Researcher: Which two chains are we looking at?

Modeller: The target is a lipocalin/cytosolic fatty-acid binding domain-containing protein from Mesangiospermae, the core flowering plants. The binder is a small helical protein with a loop at its start.

Target sequence: MTTQKKEKEVVKDLDLERYMGRWYEIASFPSIFQPKNGVDTRATYTLNPDGTVDVLNETWNSGKRAFIQGSAYKTDPKSDEAKFKVKFYVPPFLPIIPVTGDYWVLYIDPKYQHAVIGQASRSYLWILSRTAHVEEETYKQLLEKAVEEGYDVSKLQKTPQSDTPPESNAAPDDTKDQMLK

Starting binder sequence: QLKILDFEFDLDDGFSPSALIAFSAKIEEFFENNPDKVKSFLENDPEEYEEFMKFLKEFFEEYFGQ

The predicted pose of the binder on its target:
Amino acid sequence: MTTQKKEKEVVKDLDLERYMGRWYEIASFPSIFQPKNGVDTRATYTLNPDGTVDVLNETWNSGKRAFIQGSAYKTDPKSDEAKFKVKFYVPPFLPIIPVTGDYWVLYIDPKYQHAVIGQASRSYLWILSRTAHVEEETYKQLLEKAVEEGYDVSKLQKTPQSDTPPESNAAPDDTKDQMLK
Amino acid sequence: QLKILDFEFDLDDGFSPSALIAFSAKIEEFFENNPDKVKSFLENDPEEYEEFMKFLKEFFEEYFGQ
């Protein structure tokens, strides 16, 4: 006998160190702010000694890199749930507006190659992968995970990813990024 | 002296990488189109602070308040 109860909320006991690194955005719900020419959108996560995570989100709009940096931390440090807050200061060149949002890991595959991210309201959903392109069967399985969590996946739009994504340190001019704090 | 807002915008809905970059780009567009408002805010002009806060609230309401 094994009746597996399905948790409908979030991943538990996420291996944060394994979760770090680069993730390509495969699909997301549309935003009224969606860049019209954005391609190769990705996130890079780096674990800090204090347990927080540095977040770098990047996209290329007509060949020009756009990015934003932030910090992620557990919403409840004592919980085993993969529920985070991500905090950003916008815009990057004049970071005076603090913004936070929810980041709930709804699904992670056993090899930490694909993830489904959402939040309590189910108003937004995005799919991440270690590779810029995902096989159709794998993508369908990720959609099924989102449906199991109550999301309307018909809203998802595929994110354009080139065959040769930019290198991580094809860096912007240092004069554009402002000096580190 | 860089003035950070003493009010944090909490977006319970979260942000995908695409949405966050697009949101930030929209704020950049506002700054580029309204340099006098940004300058007045940075110089601590009380009248321009209220106008800047009104813009931010309307902008956030449009995006998240629907």

Researcher: What does the site look like, and how firm is the evidence?

Modeller: The target offers strands running through K85–V90 and I96–D102, a greasy loop at P91–P95, a second patch around N57–T59 and A66–I68, and loop residues such as F33 and Y124. The binder's first loop runs along the strands, and its helices cover the rest. Structures and binding effects here are all computed, none measured, so whether any of these designs really binds is unknown.

Researcher: Take the starting design as the baseline. What would you expect from a mutant with I27H and F31Y? In the binder's first helix, I27 packs on the target's P91, and F31 reaches P91, F93, L94, I96 and I97.

Modeller: Much weaker binding, by prediction, so the baseline stays. The model finds no reliable pose, leaving no new contacts to read. Both substitutions add polarity against a largely nonpolar surface, which may be the problem, though the pair can't be separated.

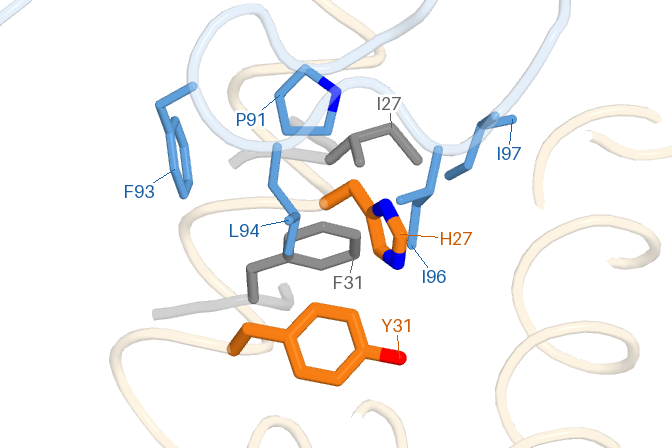
Close-up of I27H and F31Y laid onto the earlier design's pose, with old side chains gray, new ones orange and the target's P91, F93, L94, I96 and I97 blue. In every panel, a dashed line is a polar contact in that particular model; some don't hold up in repeat predictions, and the text doesn't count them.

Researcher: If we introduce E8D, A19S and E28P together, should the binder improve? E8, in the loop, forms a salt bridge with the target's K87, hydrogen-bonds to T100 and packs on P98. A19 only grazes S31, and E28 packs on P91 and F93.

Modeller: No, a large decline is predicted, and the baseline is unchanged. Again the complex has no dependable pose. One plausible reason is E28P, since proline fits poorly inside a helix, but the mutant doesn't isolate it.

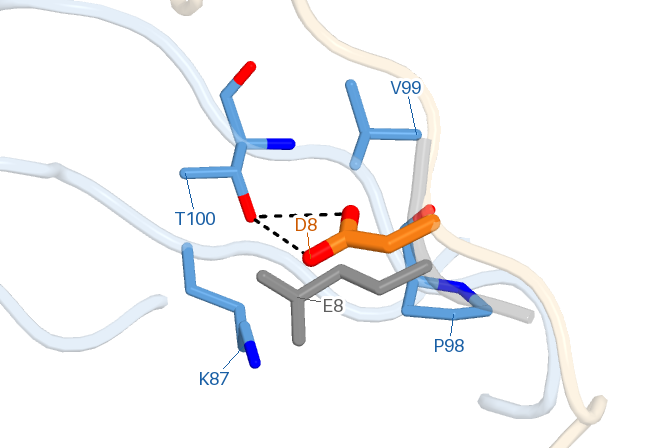
Close-up of E8D beside the target's K87, P98, V99 and T100.

Researcher: In what direction would F15L plus I21F move binding? F15 sits in the loop against the target's V99; I21, in the first helix, packs on N57, E58 and T59.

Modeller: Upward, the model says, and both substitutions join the baseline. L15 now packs on V86, F88, V99, T100 and G101. F21 keeps its old neighbours and adds A66, F67 and I68. The larger aromatic ring at 21 probably covers more of that patch, though the gain belongs to the pair.

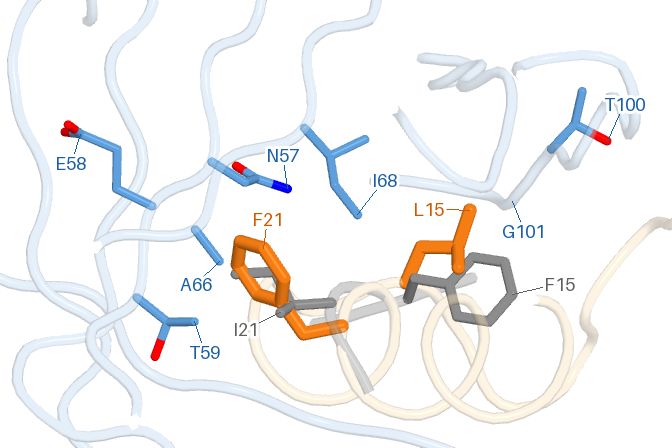
Close-up of F15L and I21F with the target's N57, E58, T59, A66, I68, T100 and G101.

Researcher: Does a mutant with L5F and L15R gain or lose affinity against this new baseline? L5 shares backbone hydrogen bonds with the target's I96 and packs on I97 and P98. L15 has the contacts you just described.

Modeller: It loses affinity, and heavily, in the prediction; neither substitution is kept. No trustworthy interface forms. A charged arginine is likely a poor match for the nonpolar side chains of V86, F88 and V99, but L5F may contribute too.

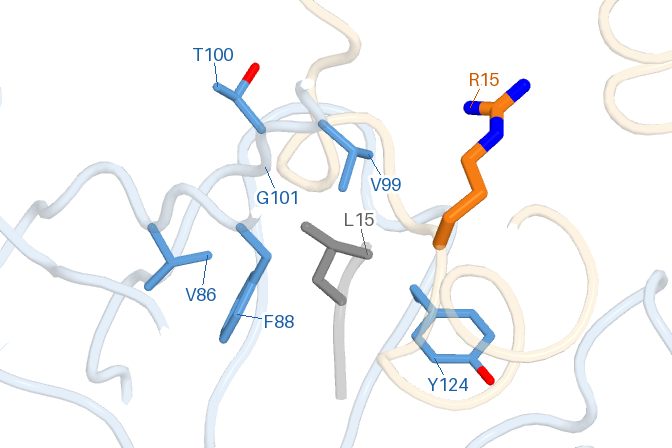
Close-up of L15R laid onto the earlier design's pose, near the target's V86, F88, V99, T100, G101 and Y124.

Researcher: Would K3I, E8W and A22W help or hurt? K3 skims the target's I96, E8 holds its salt bridge with K87 while packing on P98 and T100, and A22 packs on F33.

Modeller: Hurt, badly, as modelled. The baseline stands, and there is no settled pose to inspect. Two bulky tryptophans replacing smaller residues may simply not fit, though nothing here separates the three changes.

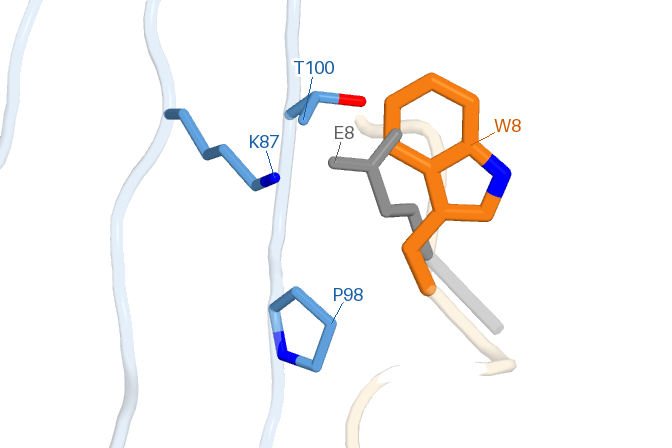
Close-up of E8W near the target's K87, P98 and T100.

Researcher: What would you expect from L2I, E8Q and F23I? L2 packs on the target's P95 and I96, E8 is as before, and F23 packs on F33, V90 and V99.

Modeller: Roughly unchanged binding, by prediction, so the baseline isn't replaced. I2 touches L94, P95 and I96 only lightly, and I23 has no lasting contact. Q8 gives up the salt bridge but hydrogen-bonds to K87. Elsewhere, D10 gains a hydrogen bond to T100, while F59 and F60 pick up F33 and V99. Those gains may offset the losses.

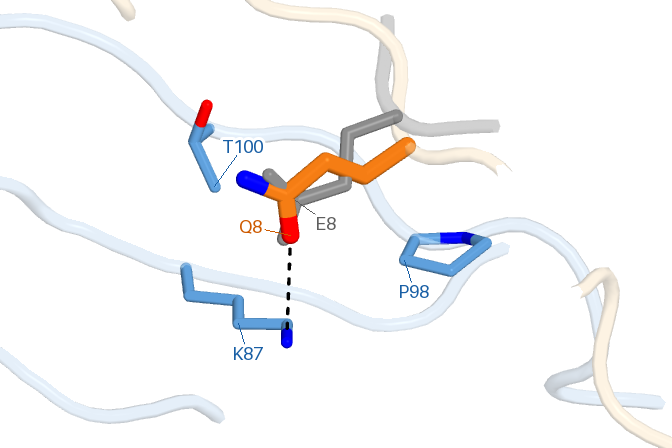
Close-up of E8Q near the target's K87, P98 and T100.

Researcher: If F23I returns with I4V and D13Q, should we expect improvement? I4 packs on the target's Y89 and P98, and D13 on Y124.

Modeller: Yes, improvement is predicted, and all three are carried forward. V4 packs on Y89 and I96. Q13 stays on Y124 and adds a hydrogen bond to S31, while I23 only brushes F33. The uncharged Q13 may suit this polar edge better, but I4V could equally matter.

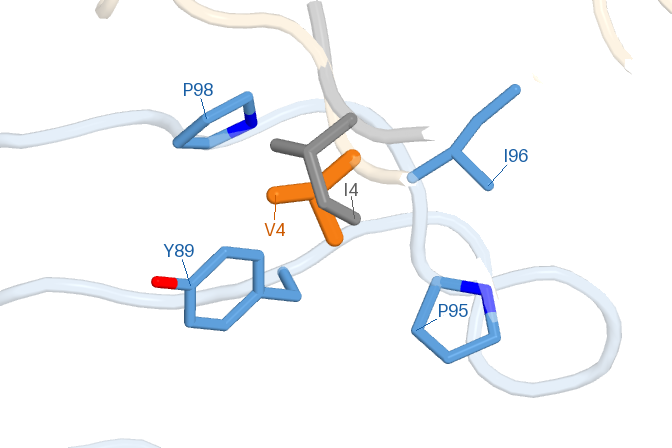
Close-up of I4V near the target's Y89, P95, I96 and P98.

Researcher: In what direction do F9L, L20Q and F52Y move it? F9 packs on the target's I97 and pairs through its backbone with P98 and T100. L20 packs on N57, I68 and F88; F52, in the third helix, packs on I96.

Modeller: Downward, in the model's view, so the baseline holds. L9 keeps the backbone pairing and adds V99. Q20 hydrogen-bonds to N57 and stays on F88 but loses I68, and Y52 loses I96. A polar side chain at 20 is probably a poor trade beside I68 and F88, with the caveat that three changes came together.

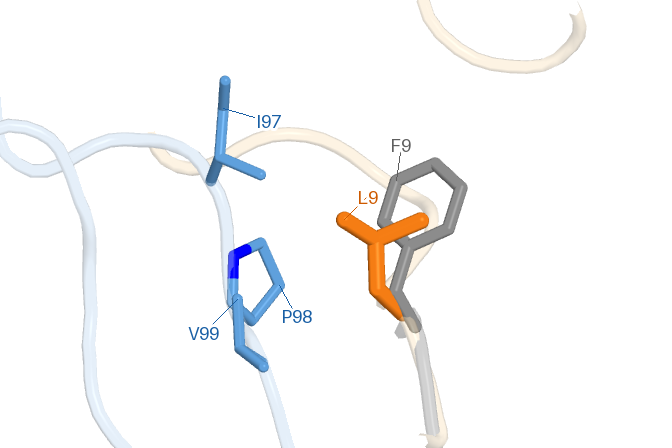
Close-up of F9L near the target's I97, P98 and V99.

Researcher: Explain whether F21D, I27R and Y63A gain or lose affinity. F21 covers the target's N57, E58, T59, A66, F67 and I68. I27 lightly touches V90, P91 and I97, and Y63 packs on F33.

Modeller: The mutant loses a great deal of predicted affinity, and the baseline remains. The model can't place it reliably. Putting a charged aspartate where F21 meets F67 and I68 is a likely cause, though not an isolated one.

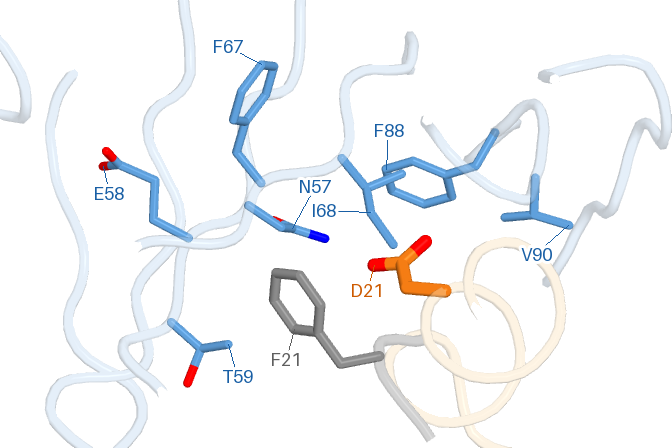
Close-up of F21D laid onto the earlier design's pose, near the target's N57, E58, T59, F67, I68, F88 and V90.

Researcher: Would L20I and L56I help or hurt? L20 has the contacts already given, and L56, in the third helix, packs on the target's I97.

Modeller: Help, according to the prediction; both enter the baseline. I20 keeps I68 and F88, gains V90 and drops N57, while I56 stays on I97. Some packing by L5, E8 and L11 disappears, so the contacts don't clearly explain the gain.

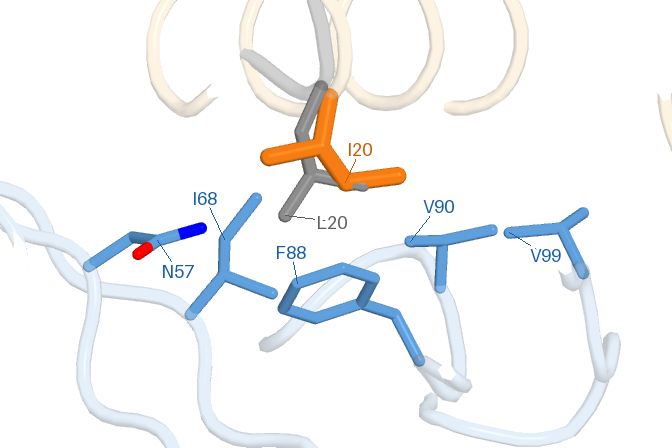
Close-up of L20I near the target's N57, I68, F88, V90 and V99.

Researcher: What would you expect from D10E, L11M and F52T? D10 forms a salt bridge with the target's K85 and a hydrogen bond to T100. L11 pairs through its backbone with T100, and F52 packs on I96.

Modeller: Weaker binding, the prediction suggests, and the baseline is kept. E10 retains the salt bridge but loses T100 and sits near D102, a like charge. M11 keeps its backbone pairing; T52 loses I96. Threonine's smaller, more polar side chain may be a poor replacement for phenylalanine there, but the decline is shared among three substitutions.

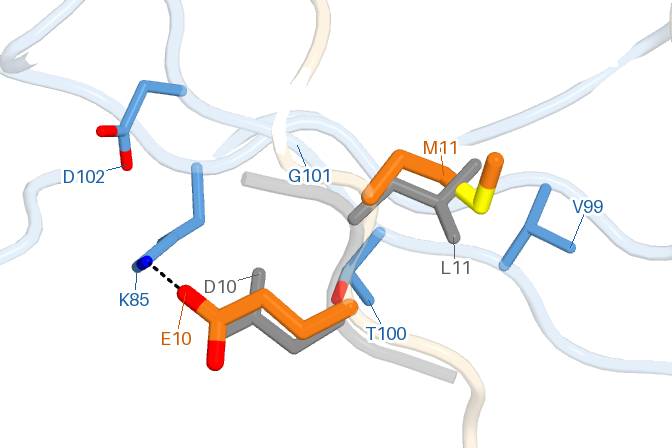
Close-up of D10E and L11M near the target's K85, V99, T100, G101 and D102.

Researcher: If we introduce S16K, S18Q, F21H and K26Y, does the binder improve? S16 packs on the target's W126, S18 hydrogen-bonds to E25 through both backbone and side chain, F21 covers its usual patch, and K26 packs on F33.

Modeller: No, a steep decline is predicted, with nothing carried forward. No credible pose emerges. Histidine is more polar than phenylalanine, which may suit the F67 and I68 surface poorly, but four changes blur the cause.

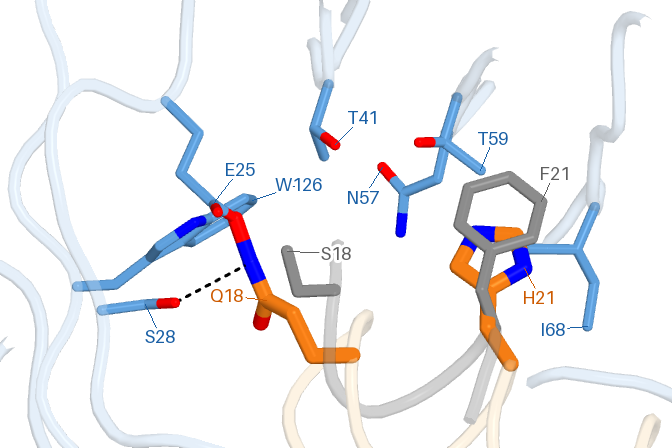
Close-up of S18Q and F21H near the target's E25, S28, T41, N57, T59, I68 and W126.

Researcher: In what direction does S18A with F60L go? S18 keeps those bonds to the target's E25, and F60 packs on I97 and V99.

Modeller: Downward, by computation, so the baseline is untouched. A18 retains the backbone hydrogen bond and packs on K36, but its side chain can't hydrogen-bond to E25. L60 barely reaches I97 and loses V99. The missing side-chain bond is one likely cost, though F60L may share the blame.

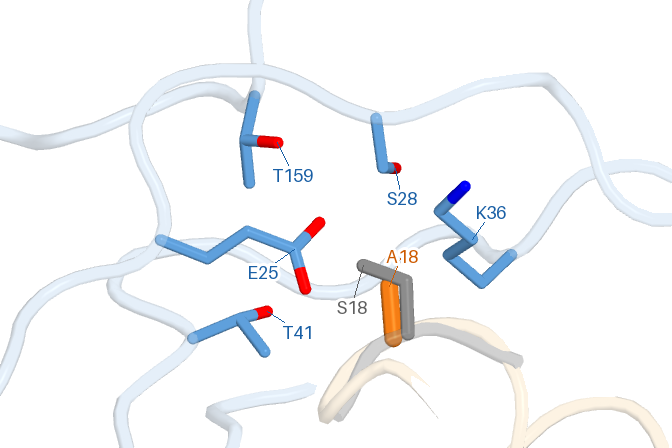
Close-up of S18A near the target's E25, S28, K36, T41 and T159.

Researcher: Does the mutant with F7K, L11V and D12P gain or lose affinity? F7 hardly meets the target's P98, L11 pairs by backbone with T100, and D12 makes a backbone hydrogen bond to Q119.

Modeller: It gains affinity in the prediction, and all three become part of the baseline. K7 still only grazes P98, and V11 preserves the backbone pairing. P12 loses its hydrogen bond and lies lightly against Q119, S121 and S123. E8 regains packing on K87 and T100, but these contacts don't show which substitution matters.

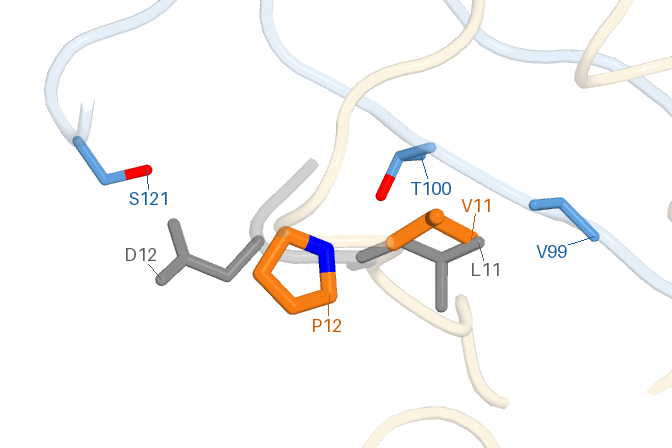
Close-up of L11V and D12P near the target's V99, T100 and S121.

Researcher: Would A19L, A22E, S40A and F55L help or hurt? A19 packs on the target's Y124 and A22 on F33; S40 and F55 have no steady target contact.

Modeller: Help, as predicted, and all four are adopted. L19 reaches F33 as well as Y124. E22 stays on F33 and adds a hydrogen bond to S31. A40 and L55 still don't touch the target. L19's larger nonpolar side chain may account for part of the gain.

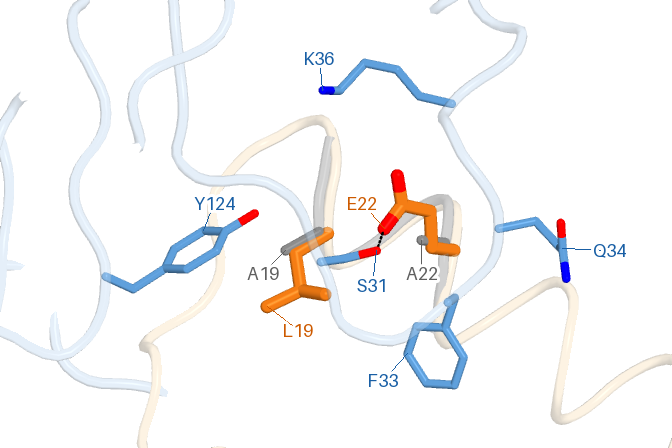
Close-up of A19L and A22E near the target's S31, F33, Q34, K36 and Y124.

Researcher: So which design is the overall best?

Modeller: This last baseline, predicted to bind far better than the starting design.

Final binder sequence: QLKVLDKEFDVPQGLSPSLIFEISAKIEEFFENNPDKVKAFLENDPEEYEEFMKLIKEFFEEYFGQ

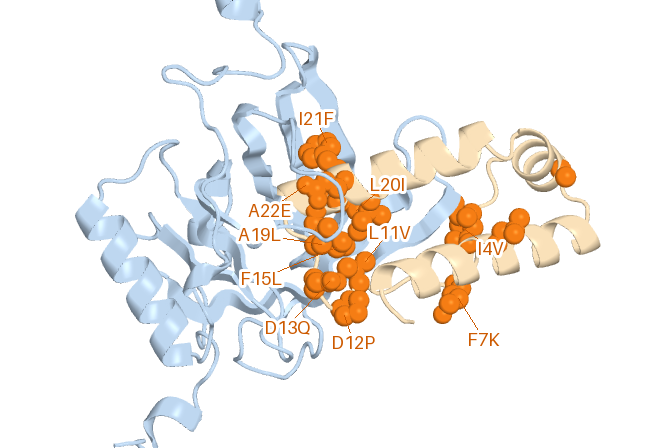
The whole final complex, with the target pale blue, the binder pale orange and side chains that differ from the start shown as orange spheres.

Researcher: What does this target want from a binder?

Modeller: The predictions favor a loop that pairs by backbone with the target's I96, P98 and T100, through binder positions 5, 9 and 11. Position 11 keeps that pairing as leucine, methionine or valine. Nearby, an acid at 10 faces K85, and aspartate is the safer choice. At 8, glutamate pairs with K87; glutamine looks tolerable, while aspartate and tryptophan appear only in mutants that fare badly.

The first helix carries much of the rest. Position 21 favors phenylalanine over the N57–T59 and A66–I68 patch, position 20 leucine or isoleucine, and position 15, just before the helix, leucine. Serine at 18 suits E25. Leucine at 19 and glutamate at 22 sit well near F33, Y124 and S31. Phenylalanine at 31, 52 and 60 serves the greasy strip from P91 to V99, whereas 23 accepts isoleucine.

What to avoid is charge or added polarity at 15, 20, 21, 27 and 31, and probably proline within the first helix. Since every mutant combines substitutions, these are leanings for single positions, not proven rules.